# Mutating a minibinder against a DUF465 protein

The starting design is a 93-residue minibinder that lays its third and fourth helices against a largely helical face of its target, a DUF465 domain-containing protein from Cellvibrionaceae. All structures are predicted, and every effect comes from comparing computed interfaces rather than from measurement.

Target sequence: MTRPNHAFSASLKGTEQLREKLIGEITRFERQLDALKASDEPVDFSMMQTYKELIHSRRDMLAQLPASF

Starting binder: PTEKQIKLLEDVFEEERKAKKDPENIDKYFEELEGKVSAEEAIALAVLLRPLIKEAEKDPGNKKLLKEYRDALDFLIAYDKFLDRQRVKKALS

This is the structural model for those sequences.
Amino acid sequence: MTRPNHAFSASLKGTEQLREKLIGEITRFERQLDALKASDEPVDFSMMQTYKELIHSRRDMLAQLPASF
Amino acid sequence: PTEKQIKLLEDVFEEERKAKKDPENIDKYFEELEGKVSAEEAIALAVLLRPLIKEAEKDPGNKKLLKEYRDALDFLIAYDKFLDRQRVKKALS
Repeated sequence: MTRPNHAFSASLKGTEQLREKLIGEITRFERQLDALKASDEPVDFSMMQTYKELIHSRRDMLAQLPASF
Repeated sequence: PTEKQIKLLEDVFEEERKAKKDPENIDKYFEELEGKVSAEEAIALAVLLRPLIKEAEKDPGNKKLLKEYRDALDFLIAYDKFLDRQRVKKALS
């Protein structure tokens, strides 16, 4: 599978930088979500819901970026 | 919460109130907020609102306050999505 295609080559660098940043944000949010789940305190669905929404948003954005083909 | 975060949250409340009266132009209010609250500050405020909502829920007399916090949280999540759309648009331009 070739990595670049003609439609995306001009924006590939900007797209890869954004992809890396989005993955890092998802990783950070997943760590916060895991900390909430691991807490001995009662889990607040609203607190977990915020991190889930942020993760979902970033995954949707990743799906919009040109993928390796 | 820090004094800066309280001030930023007040900016969020103001823009949300404007947007609520003019929901057809919500992106206008996100653009106004963009000059006042950064992407990272918006995330921090959204996280901050969760314990505030939890504390306010303990007292049934806080219904108005709860609505304000929940509406601000919803607005911040929508603002985060707006900023994400702008980042994708820029990366693809």

On binder helix 3, I43 and V47 rest against target F29 and Y51, flanked by polar contacts from binder E40 and R50. On helix 4, binder D80 and D84 pair with target R58, while binder V88, A91 and L92 cover target M61, L18 and P66.

## 1. V47L/R50F/V88L/L92H

Binder V47, V88 and L92 touch target Y51, M61 and P66, and binder R50 hydrogen-bonds to target S46 and T50. The mutant is a predicted loss. It cannot be placed reliably on the target, so contacts offer no explanation, although phenylalanine cannot supply arginine's hydrogen bonds.

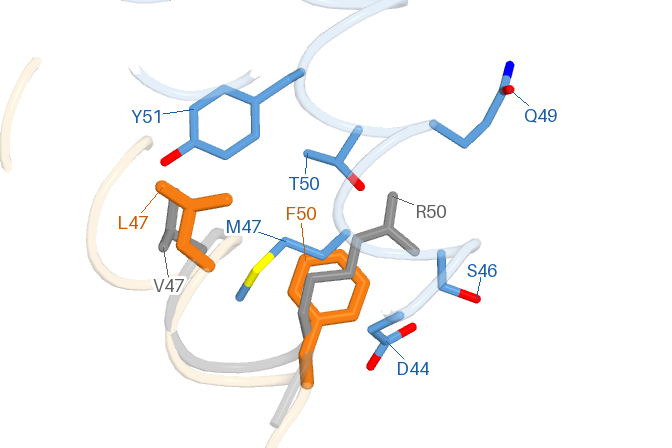
Binder R50F and V47L near target S46, M47, T50 and Y51, with old side chains gray, new ones orange and target residues blue. Here and below, any dashes link polar atoms that lie close in one sampled model; the description keeps to bonds found in a majority of the models.

## 2. E40D/R50K/K81R/L92F

Binder E40 pairs with target R28, R50 bonds to target S46 and T50, K81 grazes target S57, and L92 meets target P66. The predicted effect is strongly negative. No dependable pose emerges and the cause is unclear, but preserving every charge is evidently not enough.

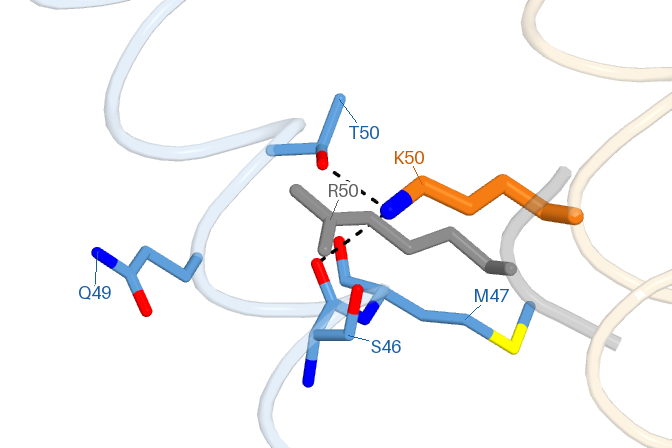
Binder R50K beside target S46, M47 and T50.

## 3. I43W/D84H/R87H/V88R

Binder I43 and V88 contact target F29 and M61, while binder D84 and R87 form salt bridges with target R58 and E25. These mutations are expected to reduce affinity. The docking is uncertain; added bulk and charge at hydrophobic contacts may contribute.

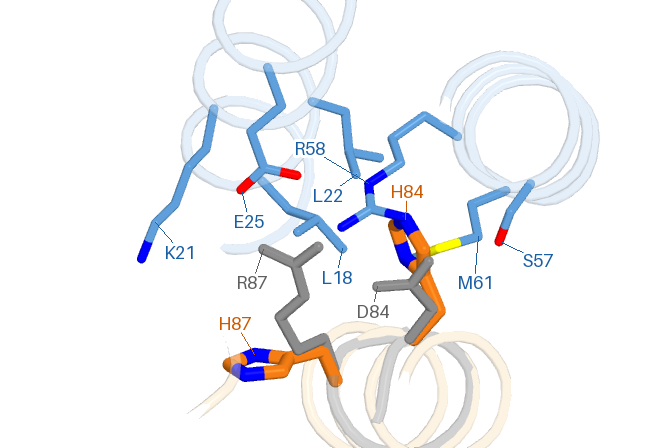
Binder D84H and R87H, overlaid on the earlier pose, near target E25, R58 and M61.

## 4. A46M/V47I

Binder A46 only brushes target T50, and binder V47 leans on target Y51. The result is a large predicted gain, and this mutant becomes the current lead. Binder I47 reaches target M47, T50 and Y51, while binder M46 lightly touches target T50 and L54. Larger hydrophobic side chains probably fill the space better, though neither mutation is tested alone.

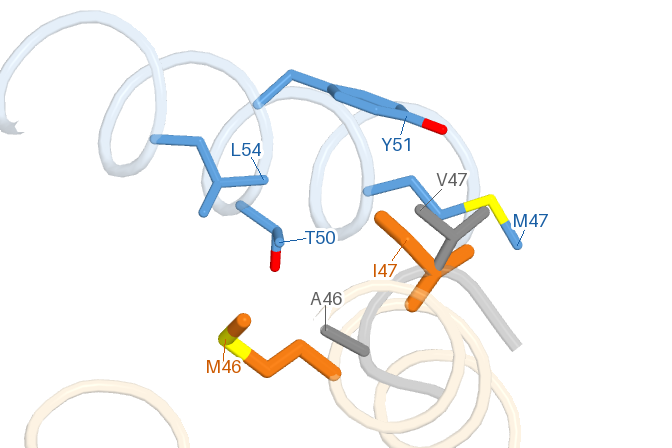
Binder V47I and A46M among target M47, T50, Y51 and L54.

## 5. R50N/D84L

Binder R50 hydrogen-bonds to target S46 and T50; binder D84 bonds to target S57, pairs with R58 and touches M61. The predicted effect is positive, and both mutations are carried forward. Binder N50 hydrogen-bonds to target S46, T50 and the M47 backbone, and binder L84 lies against target S57, R58 and M61. A short amide may suit those hydroxyls, and leucine may repay the lost polar bonds with hydrophobic packing.

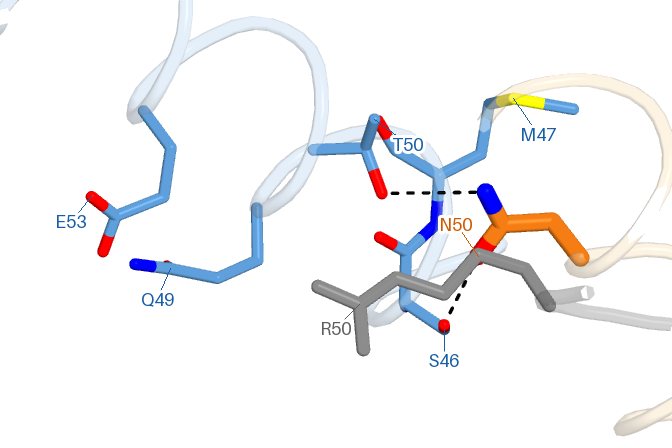
Binder R50N beside target S46, M47 and T50.

## 6. A42G/Y79F

Neither binder A42 nor Y79 makes lasting contact with the target. The predicted effect is neutral, so the current lead stays. The replacements also stay clear of the target, which probably explains the tolerance.

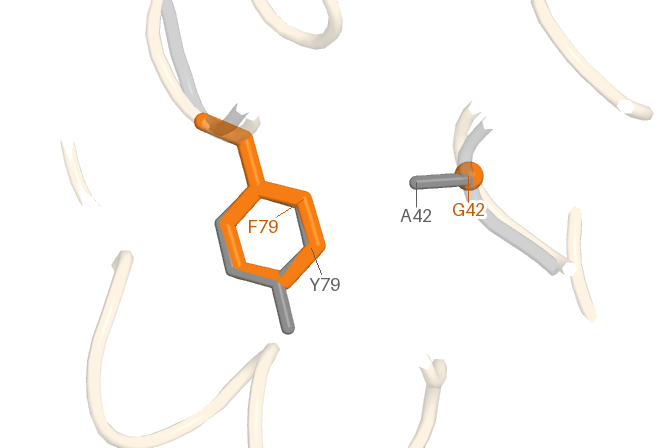
Binder A42G and Y79F, with no target residue near enough to draw.

## 7. L73P/L92R

Binder L73 skims target S46 and T50, and binder L92 rests on target P66. A large predicted loss follows, with no trustworthy pose. Proline lacks the backbone hydrogen a helix needs and may distort helix 4, while arginine brings charge to a nonpolar contact.

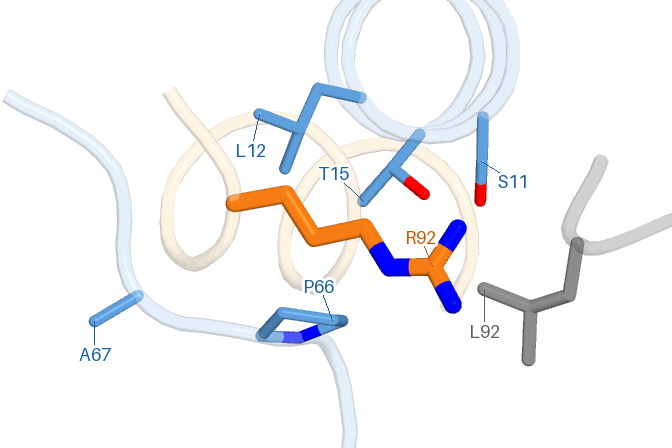
Binder L92R, overlaid on the earlier pose, near target T15 and P66.

## 8. D80S/L84V

Binder D80 forms a salt bridge with target R58, and binder L84 covers target S57, R58 and M61. This pair is expected to reduce affinity sharply. Binder S80 hydrogen-bonds to target R58, and V84 retains only target M61. Binder A91 leaves target L18, its backbone bonding to target S11 and T15 instead. Weaker anchoring may let the helix end shift.

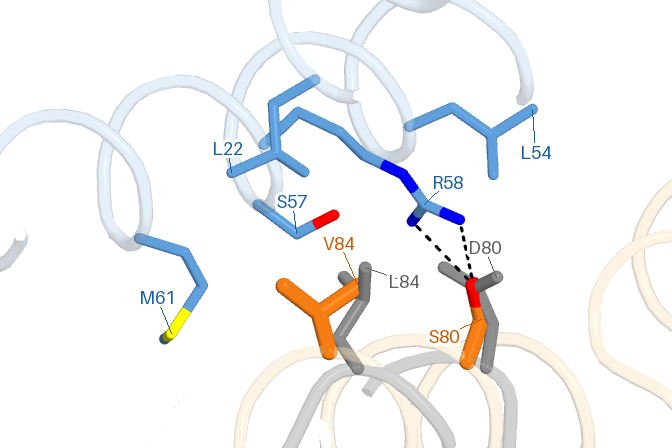
Binder L84V and D80S facing target S57, R58 and M61.

## 9. E40A/N50E

Binder E40 pairs with target R28, and binder N50 bonds to target S46, M47 and T50. Predicted affinity is essentially unchanged, and the mutant is not kept. Binder A40 loses the salt bridge, while E50 preserves the hydrogen bonds despite nearby target D44's like charge. This suggests the bridge is dispensable.

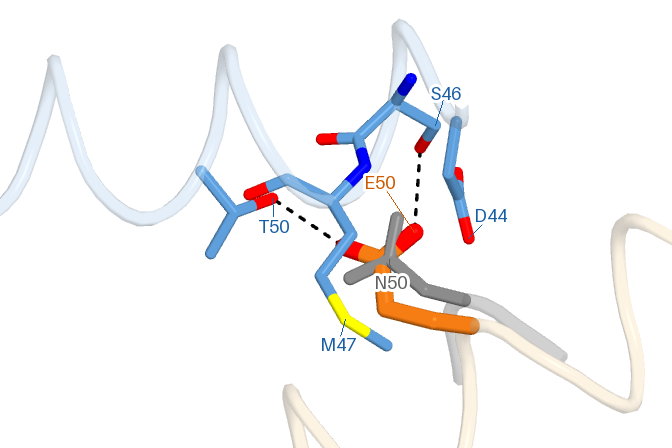
Binder N50E near target D44, S46, M47 and T50.

## 10. M46F/N50D/L84E/V88D

Binder M46 meets target L54, N50 bonds around target S46 and T50, and binder L84 and V88 share target M61, among other contacts. The predicted loss is large. The complex has no reliable arrangement, but placing acids against the hydrophobic surface around target M61 is a plausible cause.

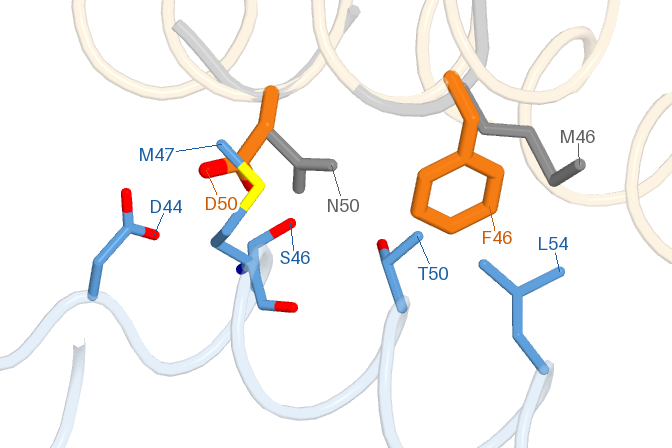
Binder N50D and M46F, overlaid on the earlier pose, near target S46, T50 and L54.

## 11. E40W/D80P

Binder E40 and D80 pair with target R28 and R58, respectively. The predicted effect is severely negative, and the binder's placement is unresolved. Since alanine is tolerated at binder position 40, proline within helix 4 is the likelier culprit, though tryptophan's bulk could matter.

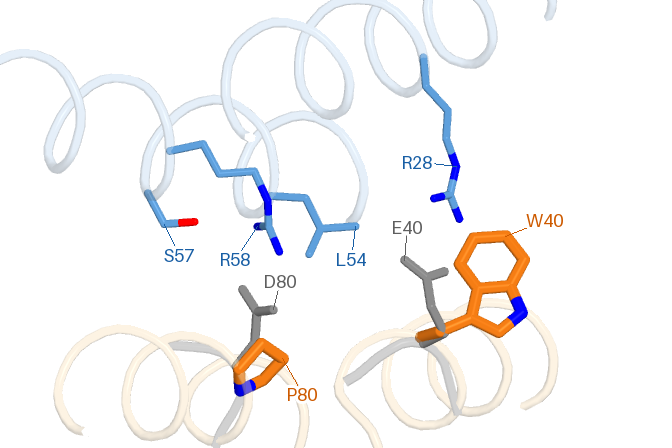
Binder E40W and D80P, overlaid on the earlier pose, near target R28 and R58.

## 12. P51K/R70K/R87E/K90E

Binder P51 grazes target M47, while binder R70 and K90 have no lasting target partners. Binder R87 touches target L18 and pairs with E25, but sits near the target's positive R58. The mutations are expected to enhance affinity, and all four enter the current lead. Binder E87 keeps target L18 and pairs with target K21, and binder K81 gains a salt bridge to target E53. The other mutated positions add no contacts. Relieving repulsion from target R58 may help, but R87E is not tested alone.

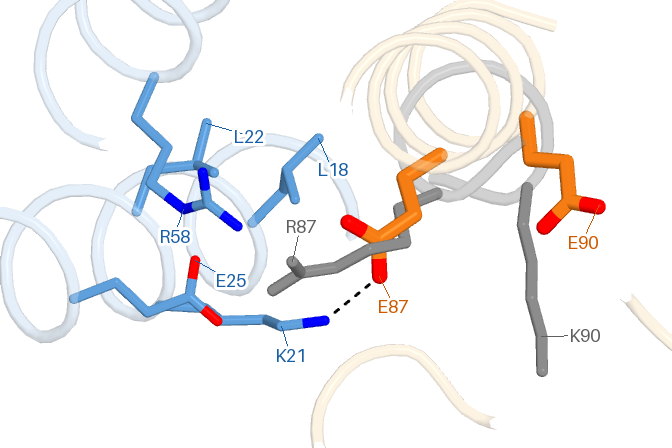
Binder R87E and K90E with target L18, K21, E25 and R58.

## 13. D80P/L84R

Binder D80 pairs with target R58, and binder L84 spans target S57, R58 and M61. This mutant brings a large predicted loss and no credible pose. Proline may bend the helix, and the new arginine may repel target R58.

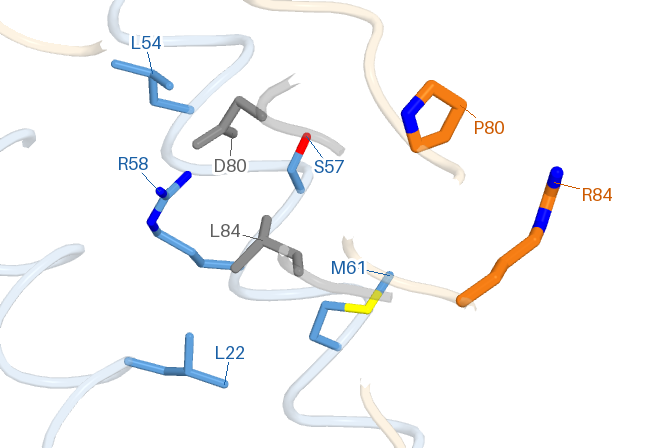
Binder L84R and D80P, overlaid on the earlier pose, near target S57, R58 and M61.

## 14. E40Q/D80F/L84Y/A91N

Binder E40 and D80 pair with target R28 and R58, L84 covers target S57, R58 and M61, and A91 meets target L18. The combination is expected to reduce affinity greatly. New contacts cannot be assigned, though two aromatic rings might crowd target R58 while leaving its charge unpaired.

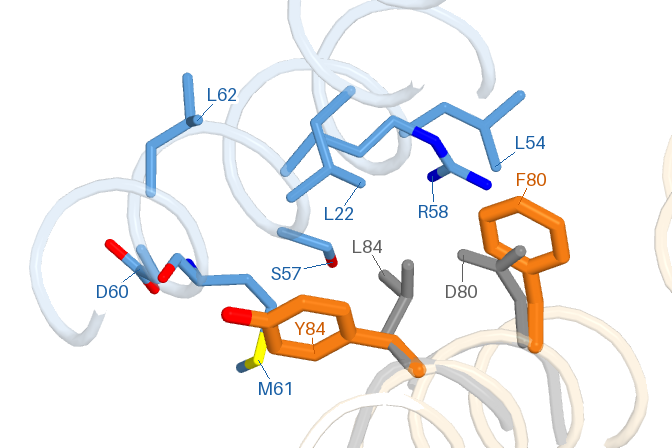
Binder L84Y and D80F, overlaid on the earlier pose, near target L54, R58 and M61.

## 15. E40Y/I47M/D80E/E87G

Binder E40, D80 and E87 pair with target R28, R58 and K21, and binder I47 contacts target M47 and Y51. Here the predicted effect is negative. The new methionine keeps both partners and binder E80 keeps the bridge, but binder Y40 and G87 lose touch with the target. Glycine may be costly, removing contacts with target L18 and K21 and loosening the helix.

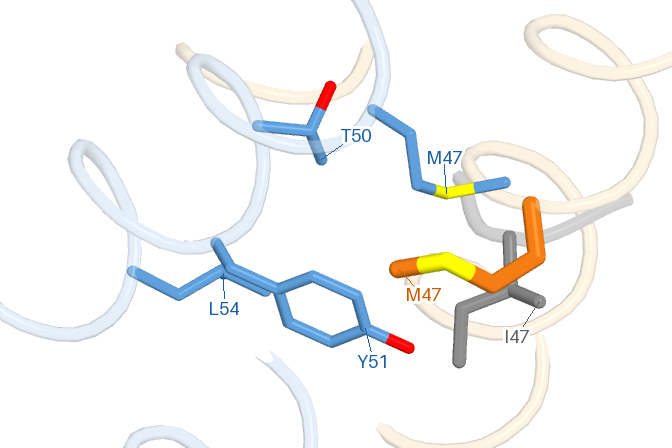
Binder I47M beside target M47, T50 and Y51.

## 16. E40D/N50R/K67E/K70R

Binder E40 pairs with target R28 and N50 bonds to target S46, M47 and T50; binder K67 and K70 make no stable contact. The outcome is a large predicted loss. Binder D40 retains its bridge. Binder R50 keeps its bond to target T50 and pairs with target E53, but gives up the bonds to target S46 and M47. Arginine may be too long to fit as asparagine does, although the other mutations could contribute.

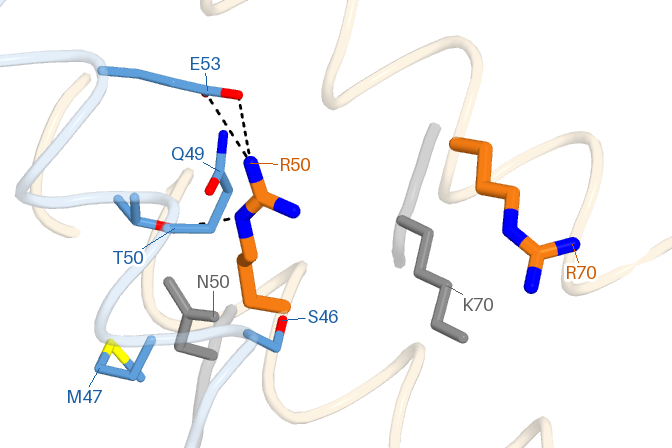
Binder N50R and K70R with target S46, Q49, T50 and E53.

## 17. D80S/L84V

In the current lead, binder D80 still pairs with target R58, and L84 still covers target S57, R58 and M61. No appreciable change is predicted, and the lead stands. Binder S80 hydrogen-bonds to target R58, V84 touches both target R58 and M61, and V88 gains target L18 and L65. The same pair gives a large predicted loss in mutant 8, so the mutations adopted since may help helix 4 stay seated with smaller side chains.

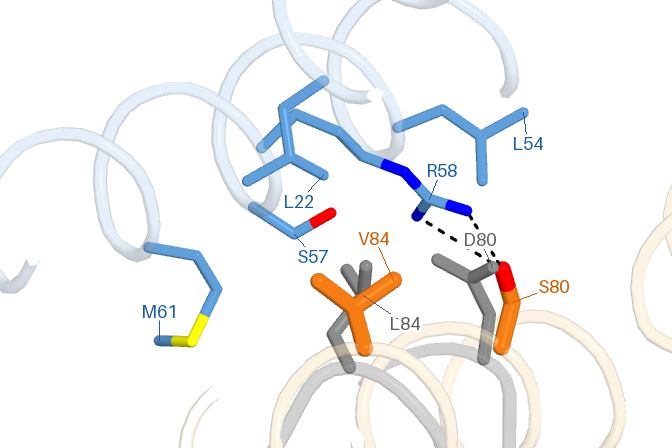
Binder L84V and D80S near target L54, R58 and M61.

## 18. E40R/I43L/M46G/A91G

Binder E40 pairs with target R28, I43 meets target F29, M46 covers target T50 and L54, and A91 touches target L18. This set is expected to reduce affinity. Binder L43 keeps its partner, but R40 and G46 lose theirs, and G91 merely brushes target T15. The glycines probably cost both packing and helix stability.

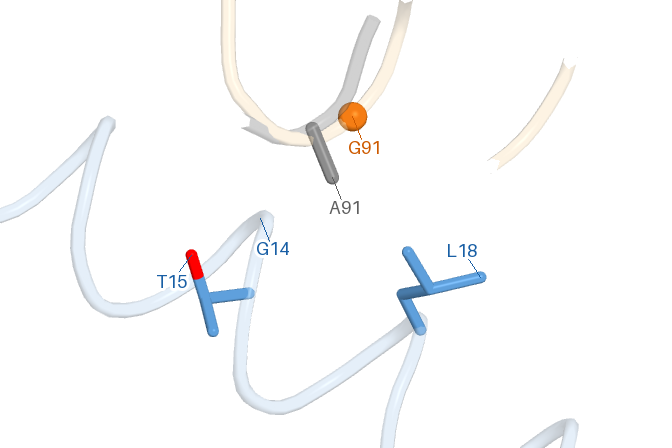
Binder A91G near target G14, T15 and L18.

## The final design and what the target wants

The best design is mutant 12, which carries A46M/V47I/R50N/P51K/R70K/D84L/R87E/K90E. It is a large predicted gain over the start, with a confidently modelled interface.

Final binder: PTEKQIKLLEDVFEEERKAKKDPENIDKYFEELEGKVSAEEAIALMILLNKLIKEAEKDPGNKKLLKEYKDALDFLIAYDKFLLRQEVKEALS

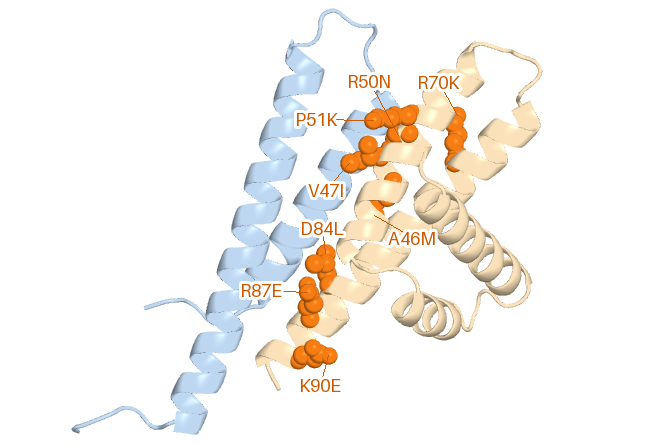
The final complex, with the target pale blue, the binder pale orange and side chains that differ from the start as orange spheres.

On binder helix 3, the predictions favor hydrophobic I43, M46 and I47 against target F29, M47, T50, Y51 and L54. At binder position 50 they favor a polar side chain that bonds to target S46, T50 and the M47 backbone: asparagine does so, as does glutamate in a neutral mutant. The salt bridge from binder E40 appears optional.

On helix 4, they favor nonpolar binder L84, V88, A91 and L92 over target M61, L18 and P66, with binder D80, K81 and E87 complementing target R58, E53 and K21. Smaller residues at binder positions 80 and 84 are tolerated in only one of the two backgrounds tested.

The predictions disfavor proline within helix 4, glycine at packing positions, and new charges or bulky rings facing target M61. Each warning rests on mutants with several changes, so it applies most firmly to the combinations tested.